The binding site on regulatory protein RecX from a Chloroflexota bacterium poses a problem of mixed chemistry. Along a helix and the neighbouring loops, leucine and tryptophan lie among hydroxyl groups and charges, so a binder has to cover greasy surface without stranding polar atoms. All structures and effects of edits described here were computed by a model, not measured.

The target sequence: MPAILSVRPTGSISTVNFDDGTSIRCTRDFIRRSNISRGQEIDPVFVDRLRDSAASDLARVQAERLNQRGRLSRREIAVRMQQAGIQEPHIGTALTELVERGELVDYHVALASTRRNLSRELSRNPDLTWSRFRSTHGRRLALRGFGARDSAQALKQAWTELTEASLARGR

The starting nanobody: QLQLVESGGGLVQAGGSLRLSCTASGSTFVMGWFRQGPGKEREFVAVISWDGSRIYYVDSVKGRFTISRDNAKNTLYLQMNSLKSEDTAVYYCAANIEERPRDYYWGKGTRVTVSS

Structure prediction before any mutation:
Amino acid sequence: MPAILSVRPTGSISTVNFDDGTSIRCTRDFIRRSNISRGQEIDPVFVDRLRDSAASDLARVQAERLNQRGRLSRREIAVRMQQAGIQEPHIGTALTELVERGELVDYHVALASTRRNLSRELSRNPDLTWSRFRSTHGRRLALRGFGARDSAQALKQAWTELTEASLARGR
Amino acid sequence: QLQLVESGGGLVQAGGSLRLSCTASGSTFVMGWFRQGPGKEREFVAVISWDGSRIYYVDSVKGRFTISRDNAKNTLYLQMNSLKSEDTAVYYCAANIEERPRDYYWGKGTRVTVSS
Repeated sequence: MPAILSVRPTGSISTVNFDDGTSIRCTRDFIRRSNISRGQEIDPVFVDRLRDSAASDLARVQAERLNQRGRLSRREIAVRMQQAGIQEPHIGTALTELVERGELVDYHVALASTRRNLSRELSRNPDLTWSRFRSTHGRRLALRGFGARDSAQALKQAWTELTEASLARGR
Repeated sequence: QLQLVESGGGLVQAGGSLRLSCTASGSTFVMGWFRQGPGKEREFVAVISWDGSRIYYVDSVKGRFTISRDNAKNTLYLQMNSLKSEDTAVYYCAANIEERPRDYYWGKGTRVTVSS
């Protein structure tokens, strides 16, 4: 029967080490909810279930953390989760949940990014044209994983908003 | 070179209505209406986005004026209801083009006189 050798926190992630040399990465809150402590012996069947549940919980928490500021696309969040060692099935589930709850909306991220960049570029380049802005910033949005429709809408919306404000002031 | 031609101005009694039109010689991006009353600087009246989805008015005309556009006809409209003497002005159409939105084009204006 595998026994828990240690529980080692590293920031927001904890590692549960077993005496057979295997380990589980999880959140501190998951450890508390699962009643995990040093010296505990765990049925091998339950270890597999615990591993899957811990991975699922970790993915959910990390996706929420990465989405906190609303500055990353779904793809950018997924890439960062992969680089952190989170397994693909759990990444997909966590991100789908954020999308379904309306907490991750790629169009809103693309639009906010486009507004900031347009404001900066027009200040520094008053001769900026639609064709040039669409081409250069559109490529940046594509590389960040935004879809073509979201990108085109974000580009056109930001371009329209800035010119409306200028016309309203009589200029 | 984009050209804008206003029409529909005239003399109307207070409380009356008038509909202004502005026809553009080509495709436009953002369009709007401005006015210049006697002895006053030109002031903003209303603006409408290329697809009509975003509209903005100066506070003094909200609820009385309606801006709209028909892109198939390259035409901008201003429906003016409940007209007041302070609405007396020359009304100008303004527009830009998508490629260079900081370059504005102006019509020659149409005169609206609201009598008491």

Numbering is sequential along each chain and follows no antibody scheme. Residues cited from 122 upward are the target's, and the rest are the binder's. Each variant was compared with the parent sequence, the best design at that point.

The first variant combined V30L and V47E. Binder V30 had rested against target T163 and E164, and V47 against L167. The predicted verdict was neutral, and the parent sequence stayed. L30 touched E164 and L167, while E47 still met L167 and hydrogen-bonded to its backbone and to S166. Losses elsewhere, including the contact of F29 with K156, may have offset these additions.

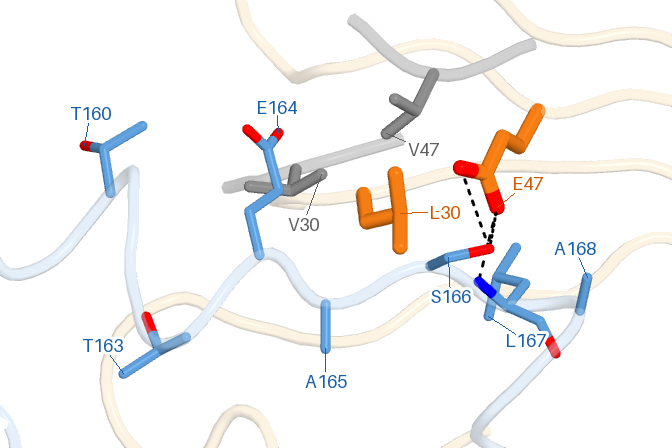
V30L and V47E near target T163, E164, S166 and L167, with old side chains gray, new ones orange and target residues blue. In every panel, a dashed line is a polar contact in that particular model; only those that persist from model to model count as bonds in the text.

E99L and Y104R replaced two hydrogen-bonding residues. E99 had bonded to target T129 and S131 and, backbone to backbone, to W130. Y104 had bonded to S166 and the L167 backbone while lying against L167 and R171. Upon these edits, the complex was predicted to form far less readily. The binder could not be placed reliably, so lost hydrogen bonds were only a plausible cause.

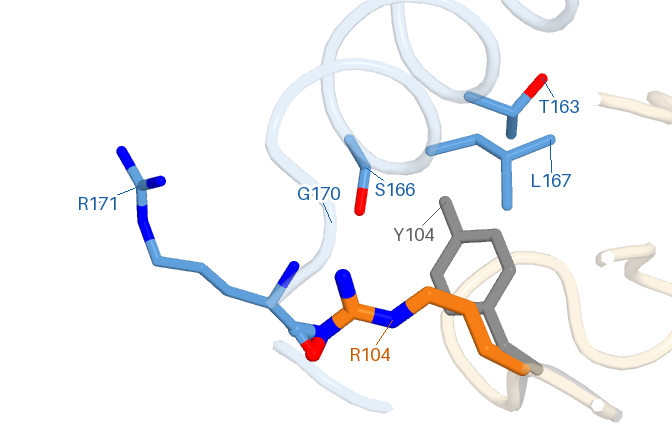
Y104R near target S166, L167 and R171.

S49T and R102F changed residues at the margin of contact: S49 had grazed target T160 and E164, and R102 had grazed L122 and P126. This variant showed a gain in predicted affinity and became the parent sequence. T49 settled against T160 and E164, and F102 against L122, L162, T163 and S166. Binder W50 and Y56 added hydrogen bonds to T160 and E164, respectively. A phenyl ring probably suited the two leucines better than a charged group had, although neither edit was tested alone.

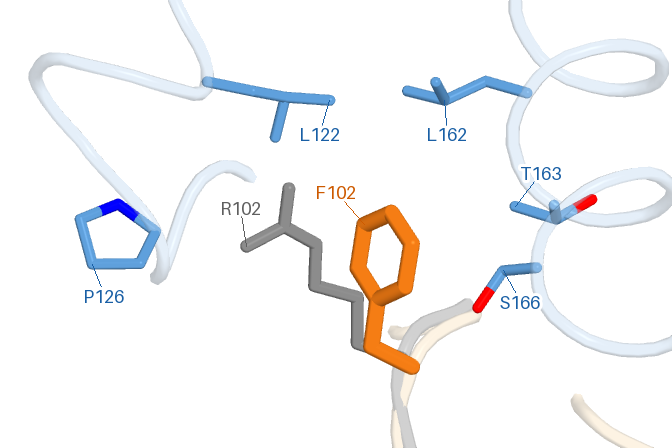
R102F near target L122, P126, L162, T163 and S166.

A94L enlarged a side chain that had only just reached target L167. Once it was made, the binder was expected to grip far more tightly, and the edit was carried forward. L94 pressed against L167, and hydrogen bonds appeared from binder N96 to T163 and from R54 to Q157. Better burial of the target leucine was a likely contributor.

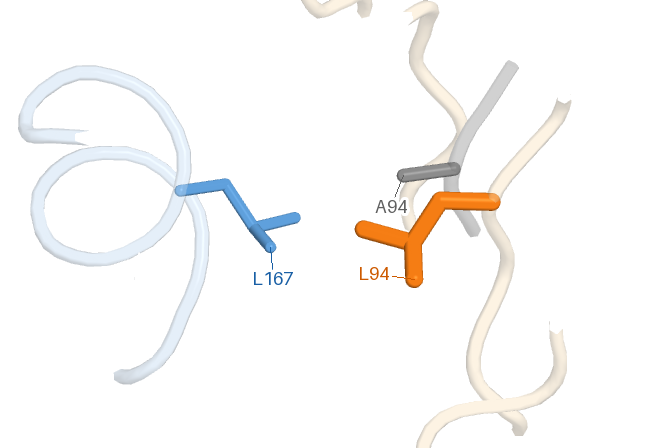
A94L beside target L167.

N96I removed the amide that now hydrogen-bonded to target T163. Per the model, binding moved downward, and the edit was dropped. I96 made nonpolar contact with T163 and L167, but that apparently did not repay the loss of the polar bond. The bond from R54 to Q157 also disappeared.

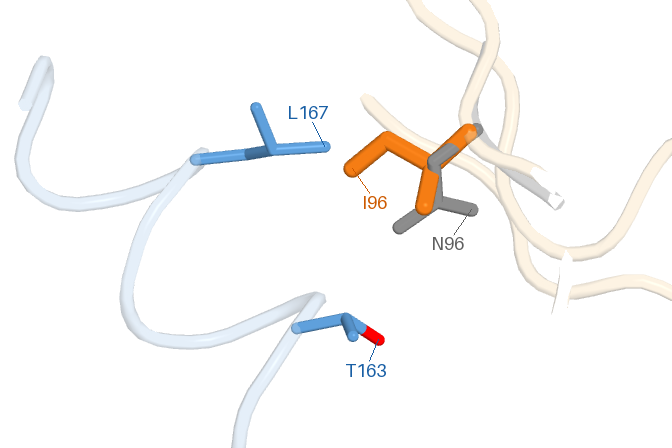
N96I beside target T163 and L167.

N96I was then paired with Y104T, replacing both the hydrogen-bond partner of target T163 and a ring that lay on T163 and L167. Swapped into the parent sequence, the pair severely impaired predicted binding and was not kept. No dependable arrangement emerged. Changing two neighbours of the same helical turn may have left it too little support.

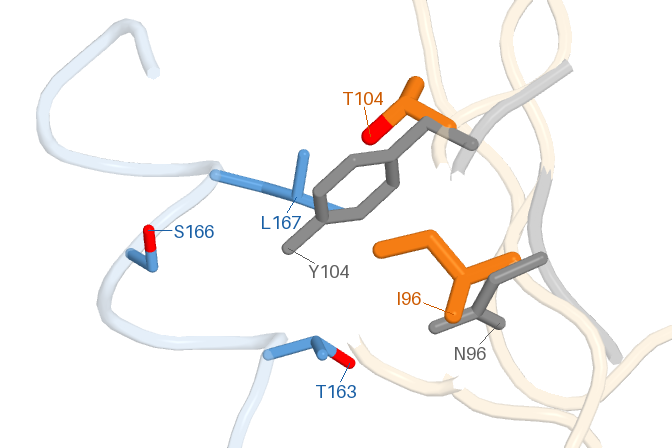
Y104T and N96I, laid onto the parent's pose, near target T163, S166 and L167.

The next variant combined Y104T with the reversion L94A. Both old side chains had touched target L167, and Y104 had also touched T163. The computed verdict was a gain, making this the parent sequence. A94 still contacted L167, T104 only brushed L167 and R171, and binder F29 and V30 picked up contacts with T163. This sequence differed from the S49T/R102F parent by Y104T alone, so threonine was favored when A94 and N96 were present. Removing the ring may have let the helix seat differently, a benefit not seen alongside L94 and I96.

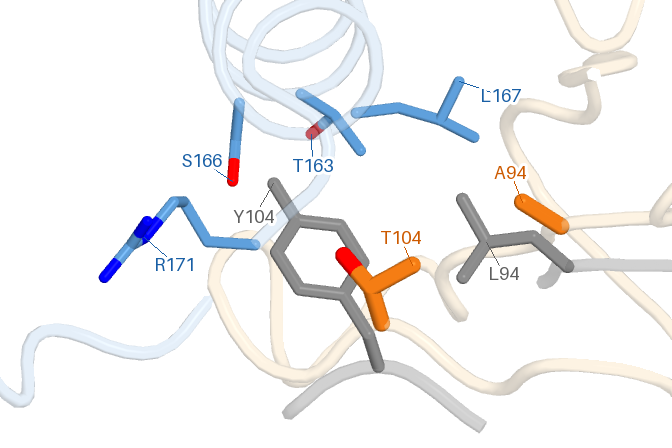
Y104T and L94A near target T163, S166, L167 and R171.

Y56R and E99A altered a ring lying on target E164 and the glutamate bonded to T129, W130 and S131. With both edits, the modelled complex formed far less readily. R56 made a salt bridge with E164, while A99 retained only the backbone bond to W130. The lost bonds to T129 and S131 probably outweighed the new charge pair, though Y56R could also have done harm.

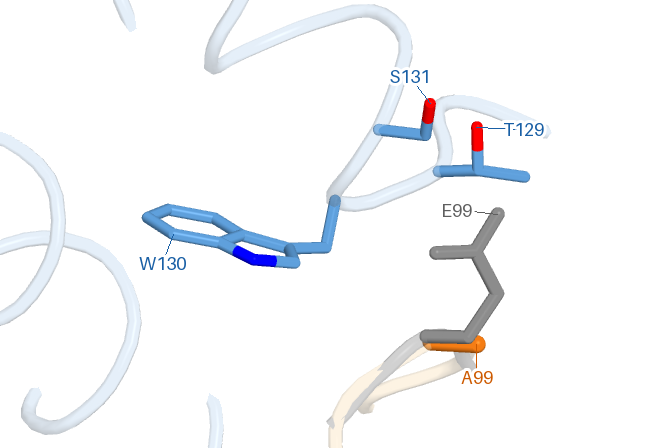
E99A beside target T129, W130 and S131.

F29S and V47W shrank one side chain and enlarged another. F29 had covered target K156, W159, T160 and T163, and V47 had met E164 and L167. The variant showed a large loss in predicted affinity, with no trustworthy binding geometry. Either uncovering the helix at position 29 or crowding it at position 47 could have been responsible.

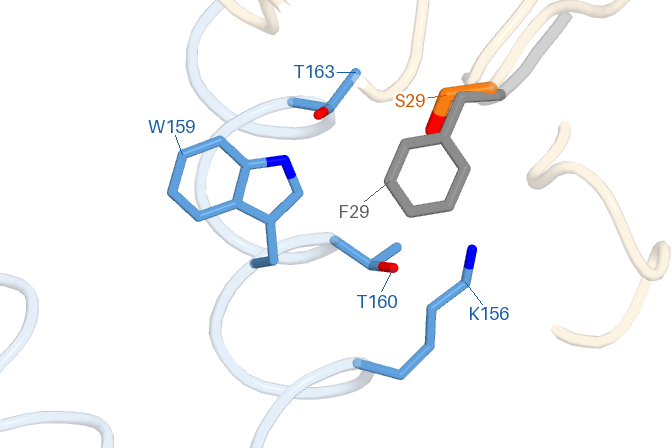
F29S near target K156, W159, T160 and T163.

F29R changed only the ring that spanned target K156, W159, T160 and T163. With arginine there, the binder was expected to hold far more loosely, and its placement became uncertain. This isolated position 29 as sensitive. The flat hydrophobic face was probably needed, and a positive charge near K156 may have added to the cost.

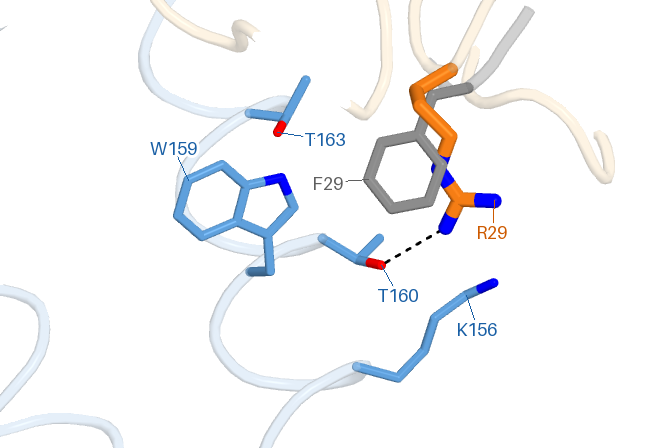
F29R near target K156, W159, T160 and T163.

F29Y added a hydroxyl to that same ring, while N96D put a charge on a residue now resting against target T163 and L167. According to the model, binding fell steeply, again without a reliable structure. Both edits may have brought groups that prefer water into a close-packed region, but their effects could not be separated.

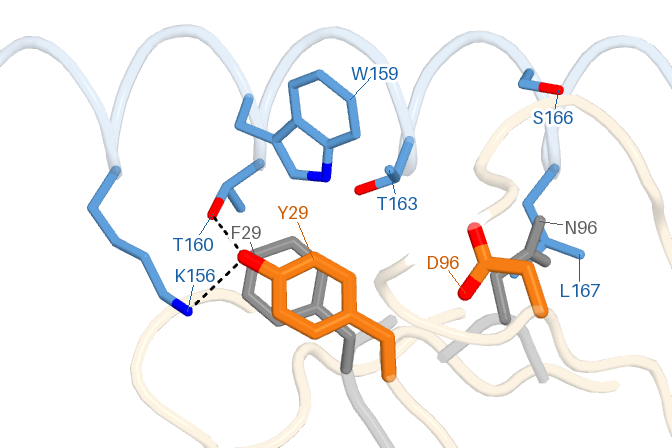
F29Y and N96D near target K156, W159, T163 and L167.

N96F put an aromatic ring in place of the amide beside target T163 and L167. Introduced into the parent sequence, it greatly weakened predicted binding. F96 touched the same two residues, and E98 gained a hydrogen bond to W130. However, W50 lost its bond to T160, F34 left A168, and V47 left E164. The bulk probably shifted the helix. Together with the isoleucine and aspartate variants, this suggested a preference for a compact, neutral, polar side chain.

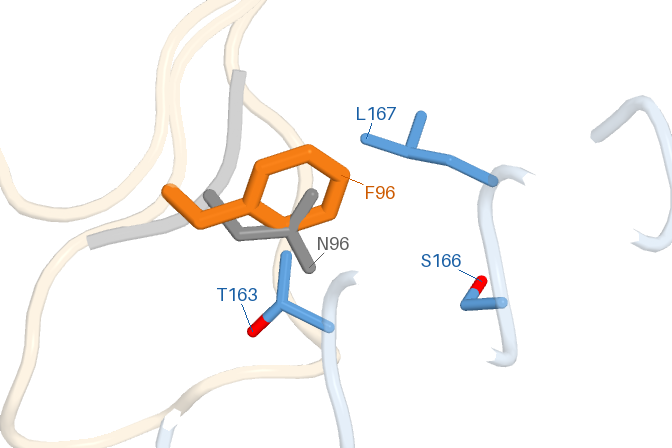
N96F near target T163, S166 and L167.

W50E and E99I came together. W50 had lain against target K156 and T160, hydrogen-bonding to the latter, and E99 had held the stretch from T129 to S131. The predicted verdict was a heavy loss, and the binder had no well-defined position. Both aromatic cover and polar bonds were plausibly forfeited. Every variant lacking E99 fared much worse, although each carried a second edit.

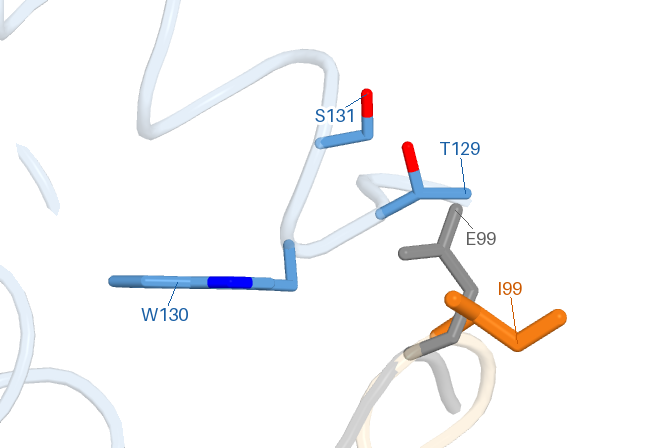
E99I beside target T129, W130 and S131.

P101A and F102Y edited adjacent loop residues. P101 had contacted target W159, L162 and T163, with a backbone hydrogen bond to S166, and F102 had contacted L122, L162 and S166. After these edits, the complex was computed to form less readily. A101 preserved the proline's contacts, while Y102 exchanged L162 for P126. A more flexible loop or poorer cover of the leucines could explain the decline.

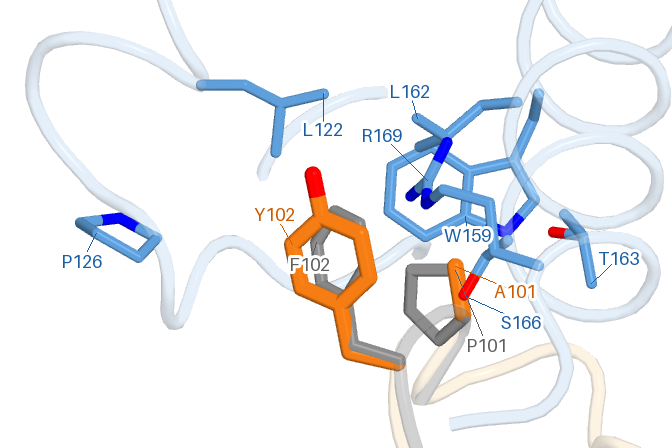
F102Y and P101A near target L122, P126, W159, L162 and S166.

E98M and P101N replaced that proline and a glutamate that had touched target W130, formed a salt bridge with K156 and made a backbone hydrogen bond to W159. Against the target, this variant lost much of its predicted affinity. M98 touched W130 and K156 but could not pair with the lysine's charge. N101 gained a hydrogen bond to T163 and lost the one to S166. The missing salt bridge and the loss of proline's rigidity were both plausible causes.

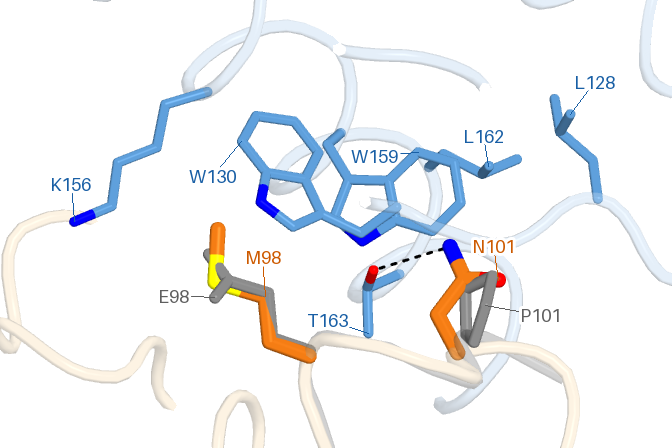
P101N and E98M near target W130, K156, W159, L162 and T163.

E98I and T104M changed the salt-bridge partner of target K156 and the threonine that skimmed L167 and R171. Once both were made, the expected grip was far looser than that of the parent sequence. I98 kept the W130 contact and the backbone bond, while M104 reached L167 and binder A94 lost touch with it. Both variants lacking E98 gave up the salt bridge, which pointed to its value without isolating it.

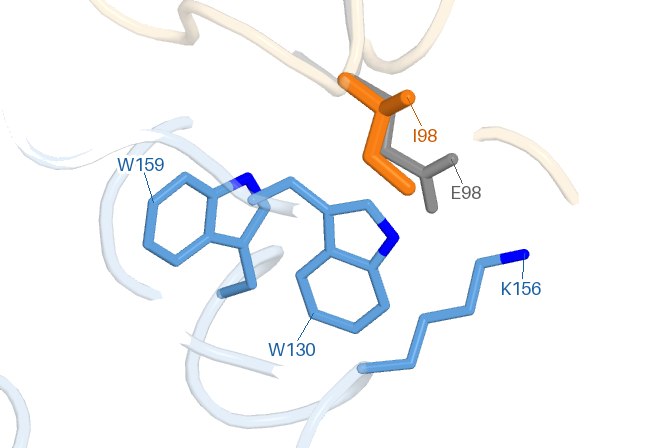
E98I beside target W130, K156 and W159.

The best design overall was the parent sequence set by L94A and Y104T. It differed from the start by S49T, R102F and Y104T, and was predicted to bind far better, with a confidently modelled interface.

Its sequence: QLQLVESGGGLVQAGGSLRLSCTASGSTFVMGWFRQGPGKEREFVAVITWDGSRIYYVDSVKGRFTISRDNAKNTLYLQMNSLKSEDTAVYYCAANIEERPFDTYWGKGTRVTVSS

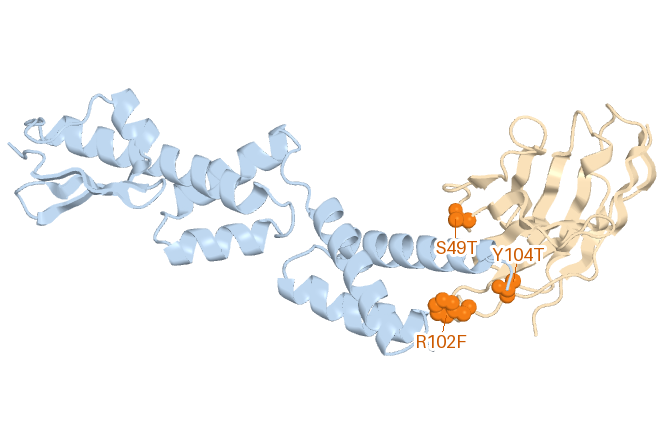
The whole final complex, with the target pale blue, the binder pale orange and the side chains from S49T, R102F and Y104T as orange spheres.

The predictions favored hydrophobic cover along the target helix, with specific polar partners beside it. Binder F29 and W50 supplied aromatic faces around K156 and T160, P101 lay against W159 and L162, and F102, introduced with T49, bridged L122 and L162. V30, F34, V47 and A94 surrounded L167. The preferred polar residues were glutamate at 98 for K156, glutamate at 99 for T129 and S131, and neutral asparagine at 96 beside T163. R54 paired with E161 and E164 but was never varied.

Near L167, the model favored either leucine at 94 with tyrosine at 104 or, better still, alanine with threonine, so these positions are best considered together. It disfavored arginine at 29, larger hydrophobic residues at 96, and every variant that gave up F29, W50, E98, E99 or P101, even when new contacts appeared in exchange.